# Mutations at the interface between a minibinder and a MarR family regulator

The target was an EPS-associated transcriptional regulator of the MarR family from Rhodobacterales, possibly a single domain of it: MTRREAAREEAHFQVLRLLGDNPELSTREIADAVGVSNGSAYYLLKALAEKGFVKFERFISSSHKGRYAYILTPKGLSEKSRLTARFLGRKLKQYEALQEEIAELRRDLEGAGDAGGVVAGKSGE

The starting design was a 64-residue minibinder: MSKEEIKRKIKITLEFMQLALDFEKEELAETSDPEKRKEIREEYNEVREKLAETLKELLKELAQ

Backbone model:
């Protein structure tokens, strides 16, 4: 997977997660939450709609921005779940690797301190 | 890409062009500040220009 593909996948996941929790967000609100320009948000949402993950619908809501809403399709909900599991798995592997690195550094520090600071003593085991 | 998929992308692109018009109208209705209104118009003009560019590319692909 290329770096561009990974970044695009992460941006798609952020939008899908946001819409799963907040289906009545405007394009500008989505842009602000994801940290992209309003125009980039249109591009992201259009790409998701082309993949069949998102559709927009007209409906009356309690707010003036509720004439349109971005809705996750069943395919979009499945994709959100798939990406959630994938990113969670990636984060857990990163956590495990970090724990191992910390343990190695602790051993190195203790070994260096012991070698530098103690007279050699032998235990008769 | 199939002709059916190209036609579907054209339809979605046209829907997003209309959506950008509707949201621009709503945002302009929420502010009277001339400088903010100018910024909103410029931003949405850019959105529509990119959508129109995509539409032109899709129409060329459909003609092939």

The binder laid two helices across a site formed by a target helix bearing N38, Y42, L45, K46, A49 and E50, strands bearing F56, Y68 and Y70, and a neighbouring helix bearing R28. All structures and binding effects described here were predicted by computation, and none was measured. Each mutant was built on, and compared with, the best design so far, termed the reference.

## The centre of the site and its charged rim

After L19H/E43W, the binder was predicted to hold the target more loosely than the reference did. Binder L19 had rested on target F56, Y68 and Y70, while binder E43 had formed a salt bridge with target R28. Tryptophan cannot supply that charge, but the mutant could not be placed reliably, and either mutation may have contributed.

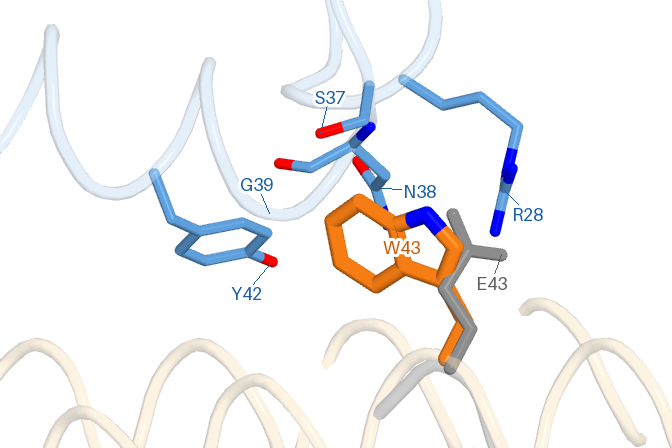
E43W laid onto the earlier design's pose near target R28, N38 and Y42, with the old side chain in gray, the new one in orange and target residues in blue. Each close-up shows one of several predicted models, with close polar atoms joined by dashes; some don't hold up in repeat predictions, and the text doesn't count them.

Mutant E26K/E27D was computed to lower affinity, and its binding geometry was uncertain. Binder E26 had only grazed target H64, K65 and R67, whereas binder E27 had paired with target R28. Lysine may have been repelled by its basic neighbours, and the shorter aspartate may have struggled to reach the arginine.

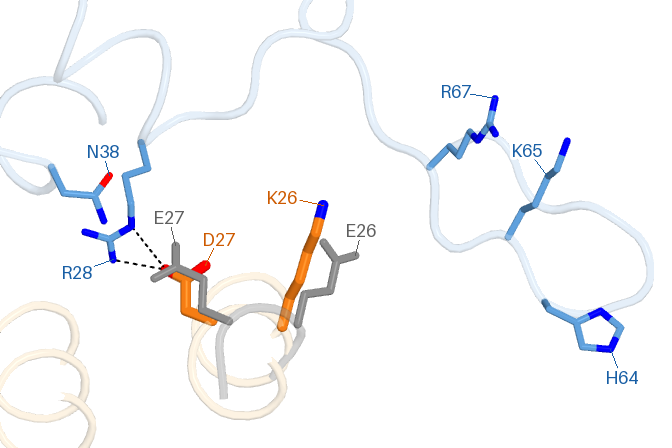
E27D and E26K with target R28, H64, K65 and R67.

Relative to the reference, E15Y/L19F/E30Y/V47Y greatly weakened the predicted association. Binder E15 and L19 had both touched target F56, binder V47 had met target Y42, and binder E30 had been peripheral. No dependable pose emerged, perhaps because the added rings crowded a surface already rich in aromatics.

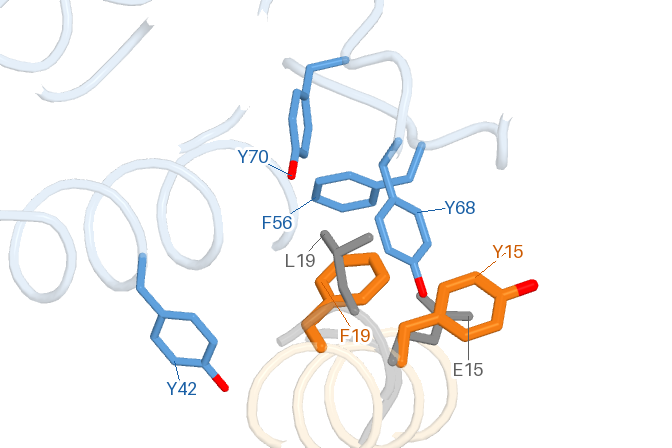
L19F and E15Y with target Y42, F56, Y68 and Y70.

The I12L/F16V/E43D/L51N mutations seemed to hurt predicted binding severely, leaving the complex ill defined. Binder F16 had been central, touching target Y42, L45, K46, A49, F56 and Y70, a span that valine could hardly cover. It cannot be blamed alone, since binder I12 had also lain on target A49 and E50, binder L51 on target K46, and binder E43 against target R28.

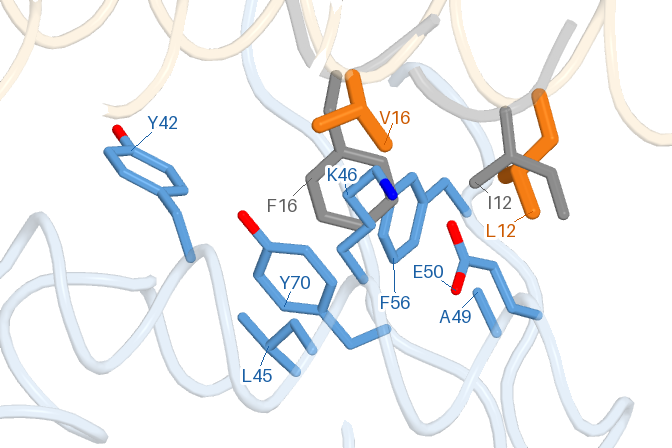
F16V and I12L with target Y42, L45, K46, A49, E50, F56 and Y70.

## Helix 1 along target K46, E50 and F56

With E15Q, predicted binding was essentially unaffected. Glutamine lay against target F56 as the binder's glutamate had, suggesting that this contact did not need a negative charge. The reference was retained.

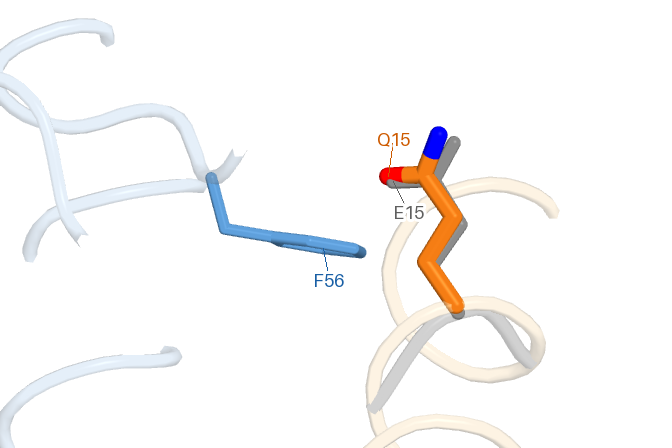
E15Q beside target F56.

After K9G/T13R, the modelled binder held the target far more loosely and had no well-defined position. Binder K9 had leaned on target E50, and binder T13 on target K46. Glycine removes a side chain and tends to destabilise helices, while arginine would put a long, positive group beside a lysine; either could explain the loss.

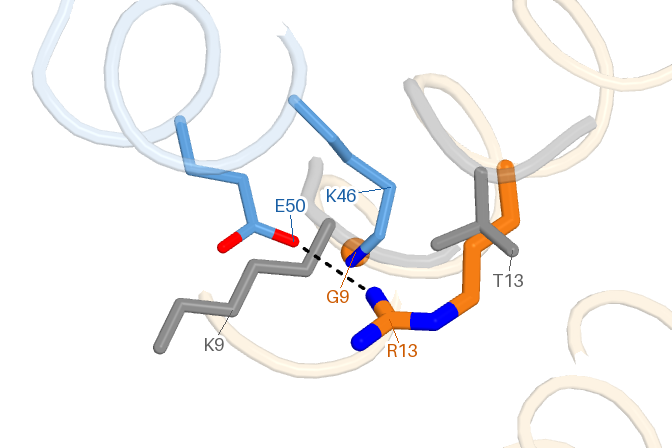
T13R and K9G with target K46 and E50.

Mutant I12V/E30S was predicted to reduce affinity and yielded no trustworthy pose. Binder I12 had covered target A49 and E50, whereas binder E30 had scarcely reached target H64. Trimming the isoleucine was thus the likelier cause, although it was not tested alone.

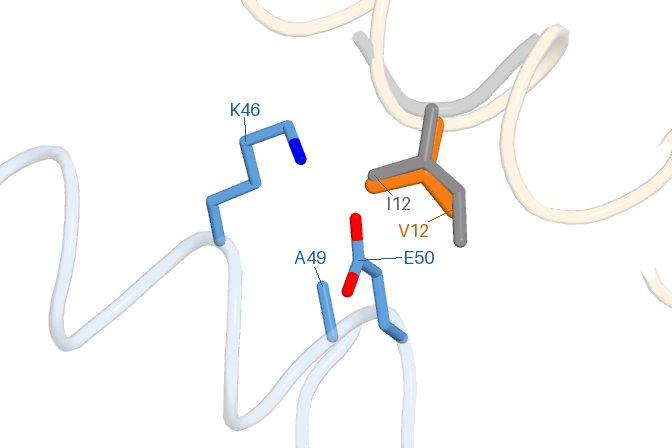
I12V with target K46, A49 and E50.

Compared with the reference, E15R weakened the computed association. Arginine still touched target F56, so the contacts did not explain the decline. Given the tolerance of glutamine, added length or positive charge may have been unwelcome here.

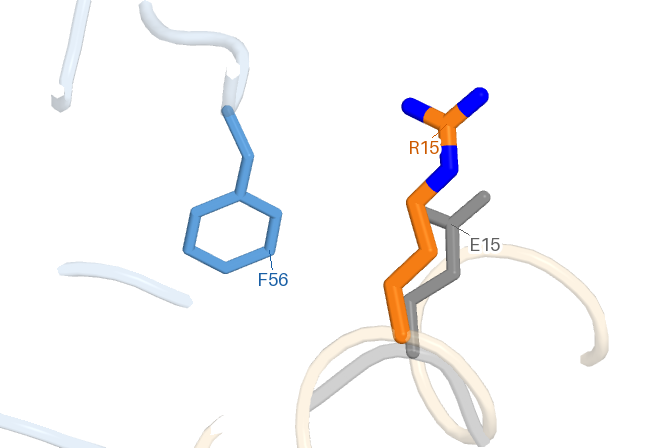
E15R beside target F56.

The L19F mutation by itself appeared to harm predicted binding. Binder L19 had fitted against target F56, Y68 and Y70, but with phenylalanine the binder could not be positioned with confidence. A rigid ring may suit this aromatic cluster poorly, a reading consistent with the earlier mutants carrying histidine or phenylalanine here.

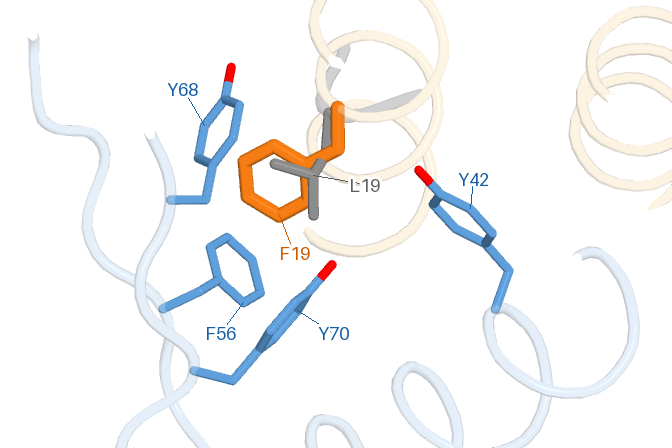
L19F with target Y42, F56, Y68 and Y70.

## The target helix from N38 to E50

With V47I, predicted binding improved, and the mutant became the reference. On binder helix 2, valine had touched only target Y42, whereas isoleucine also reached target N38 and G39. Binder K50 and L51 gained backbone hydrogen bonds to target Y43, against which L51 now packed. The extra carbon probably filled space beside the glycine and seated the helix more closely.

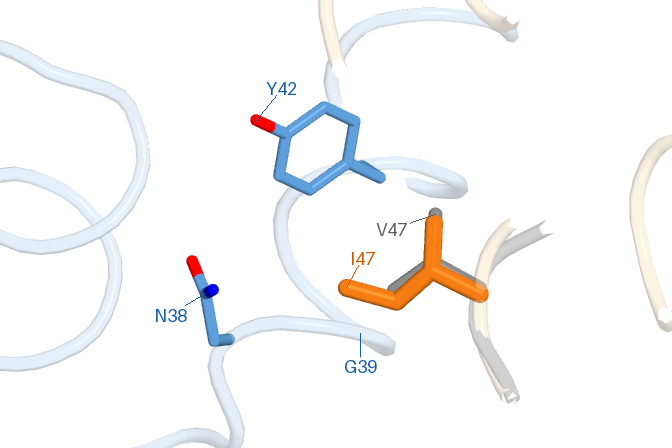
V47I with target N38, G39 and Y42.

After T13W, the binder was expected to grip less tightly than the new reference. Binder T13 had hydrogen-bonded to target K46, and tryptophan kept only the packing. Binder R8 also lost its hydrogen bond to the backbone of target A49 and its packing on target E50, while binder E26 lost a salt bridge to target R67. The bulky ring may have nudged helix 1 out of place.

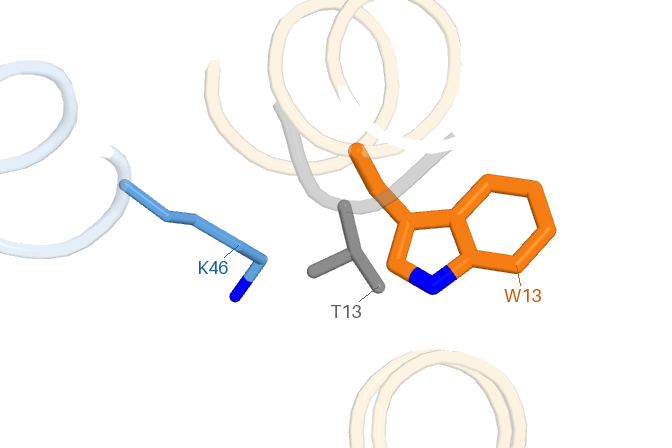
T13W beside target K46.

Mutant R8L/E15K/F16Y/E27I was computed to lower affinity sharply, with no credible pose. It removed the side chains through which binder R8 bonded to the target backbone at A49 and E50 and binder E27 paired with target R28. It also brought a positive charge beside target F56 and added a hydroxyl to the central binder F16. These effects could not be separated.

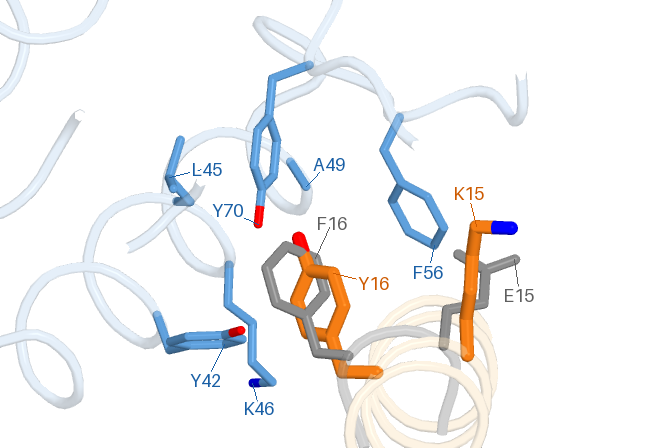
F16Y and E15K laid onto the earlier design's pose, with target Y42, L45, K46, A49, F56 and Y70.

Relative to the reference, L51R weakened the predicted association drastically. Binder L51 had nestled against target Y43 and K46, and the mutant's placement was unresolved. A long, charged side chain probably could not replace that nonpolar packing, particularly next to a lysine.

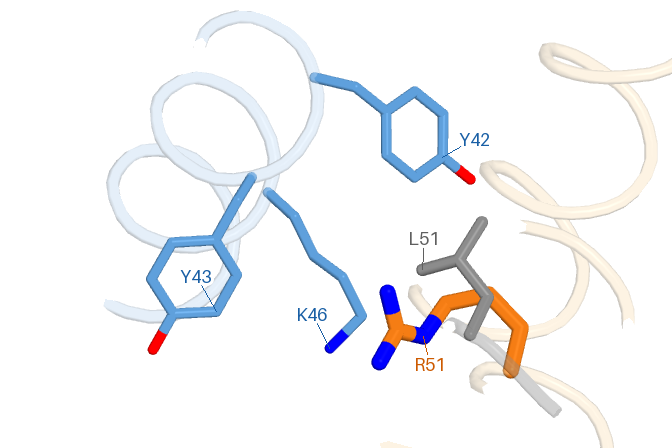
L51R with target Y42, Y43 and K46.

## Around target Y42 and the flanks of the site

The F23N mutation seemed to help predicted binding and was carried forward. Binder F23 had rested on target S26, whereas asparagine hydrogen-bonded to target Y42, as binder Y44 now did too. These bonds apparently outweighed the loss of binder R8's bond to target A49 and of packing by binder F16 on target Y70 and binder E27 on target R28.

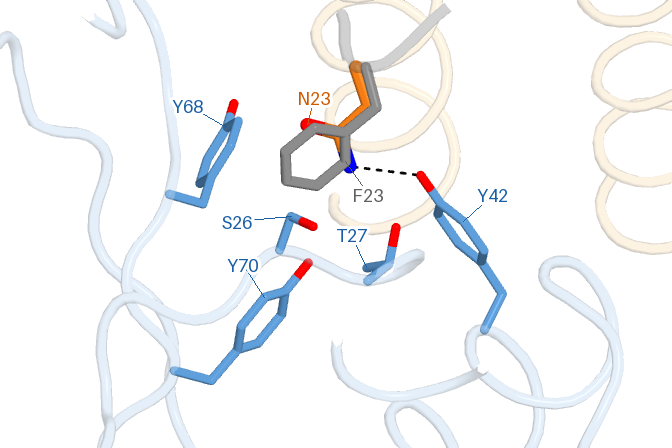
F23N with target S26, T27, Y42, Y68 and Y70.

With R8F/N23F, computed binding suffered. Binder F8 kept the packing on target E50 but not arginine's hydrogen bond to its backbone. The restored binder F23 returned to target S26, and the bonds from binder positions 23 and 44 to target Y42 disappeared. Reversing the previous gain plausibly accounted for the decline, although R8F was not isolated.

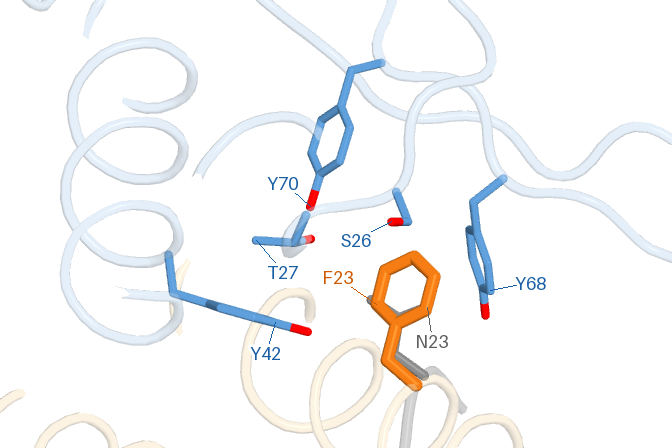
N23F with target S26, T27, Y42, Y68 and Y70.

After R8F/E15G, the binder was predicted to hold the target more tightly, and this mutant became the reference. Binder F8 again lay on target E50, binder G15 made little contact with target F56, and binder Y44 lost its bond to target Y42. These contacts did not explain the gain, but R8F was evidently tolerable, which strengthened the suspicion that N23F had caused the preceding decline.

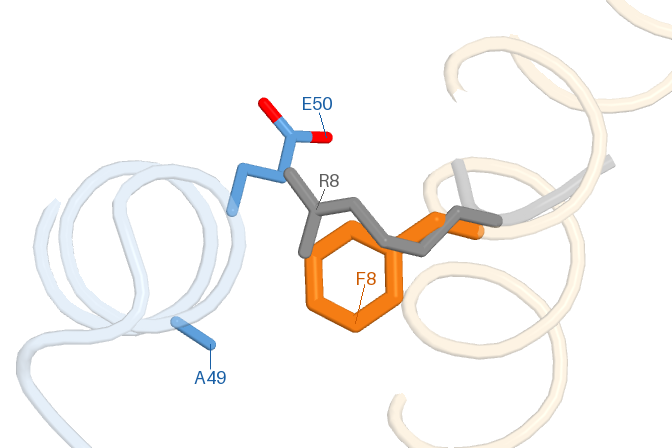
R8F with target A49 and E50.

Mutant L19Q/A20L was computed to preserve affinity and was not adopted. Binder L19 had by then been touching target Y42, Y68 and Y70; glutamine exchanged Y42 for F56 and added a hydrogen bond to Y70. Binder L20 met target Y42 as alanine had. Gains may have been offset by losses, which included binder F16's contact with target A49 and binder N23's bond to target T27.

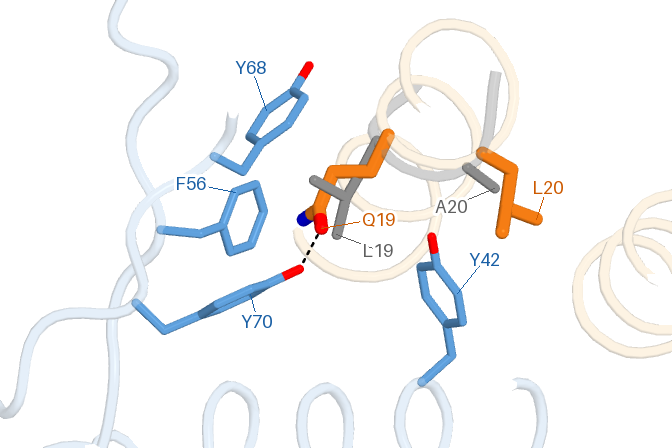
L19Q and A20L with target Y42, F56, Y68 and Y70.

Relative to the reference, K7R/L19Q/E46G/T54D strengthened the predicted association, and all four mutations were kept. Binder Q19 again bonded to target Y70, and binder F16 regained packing on target Y42 and Y70. Binder T54 had only brushed target K46, whereas aspartate formed a salt bridge with it and a hydrogen bond to target Y43. Binder positions 7 and 46 made no lasting target contact before or after. The new polar bonds offered a plausible explanation, but no single mutation could be credited.

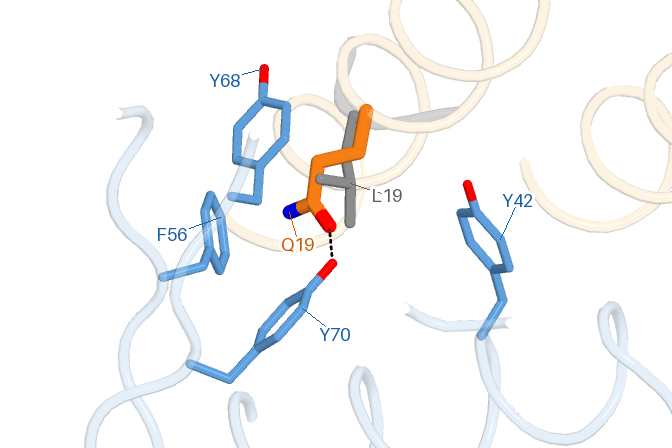
L19Q with target Y42, F56, Y68 and Y70.

The E43D mutation seemed to do little to predicted binding, and the reference stood. Like the binder's glutamate, aspartate paired with target R28 and hydrogen-bonded to target N38, although binder F16 lost contact with target Y70. Here the carboxylate appeared to matter more than side-chain length.

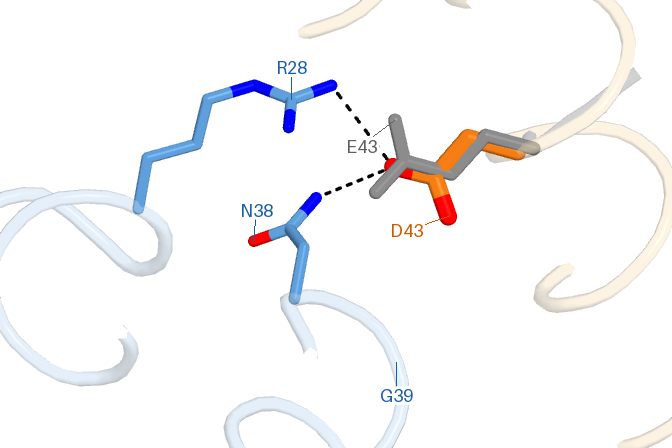
E43D with target R28, N38 and G39.

## The interface as a whole

The best design carried K7R/R8F/E15G/L19Q/F23N/E46G/V47I/T54D. It had a confidently modelled interface and was predicted to bind far better than the starting design: MSKEEIRFKIKITLGFMQQALDNEKEELAETSDPEKRKEIREEYNGIREKLAEDLKELLKELAQ

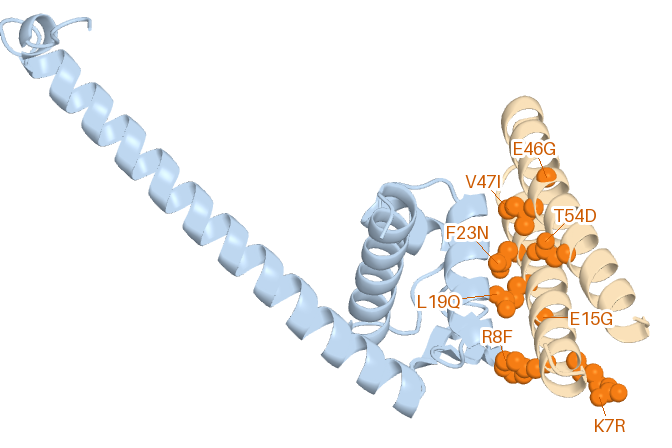
The final complex, with the target in pale blue, the binder in pale orange and side chains that differ from the start as orange spheres.

The predictions favored a nonpolar centre edged with polar bonds. On binder helix 1, F16 spanned target Y42, L45, K46, F56 and Y70, and I12 covered target A49 and E50, although neither was varied alone. On binder helix 2, isoleucine at position 47 fitted target G39 and Y42, and leucine at position 51 suited target Y43 and K46.

Around this centre, the models preferred the small binder T13 beside target K46 and an asparagine at binder position 23 bonded to target Y42. The best design also bonded binder Q19 to target Y70 and placed acids opposite the target's basic residues: binder D22 at R58, binder E27 and E43 at R28, and binder D54 at K46. Of these acids, only E43 was varied alone, and aspartate served about equally well.

The predictions argued against tryptophan at binder position 13, phenylalanine at 19 or 23, and arginine at 15 or 51. With less certainty, because other mutations were present, they also discouraged shrinking binder I12 or F16 and removing the acids that faced target R28.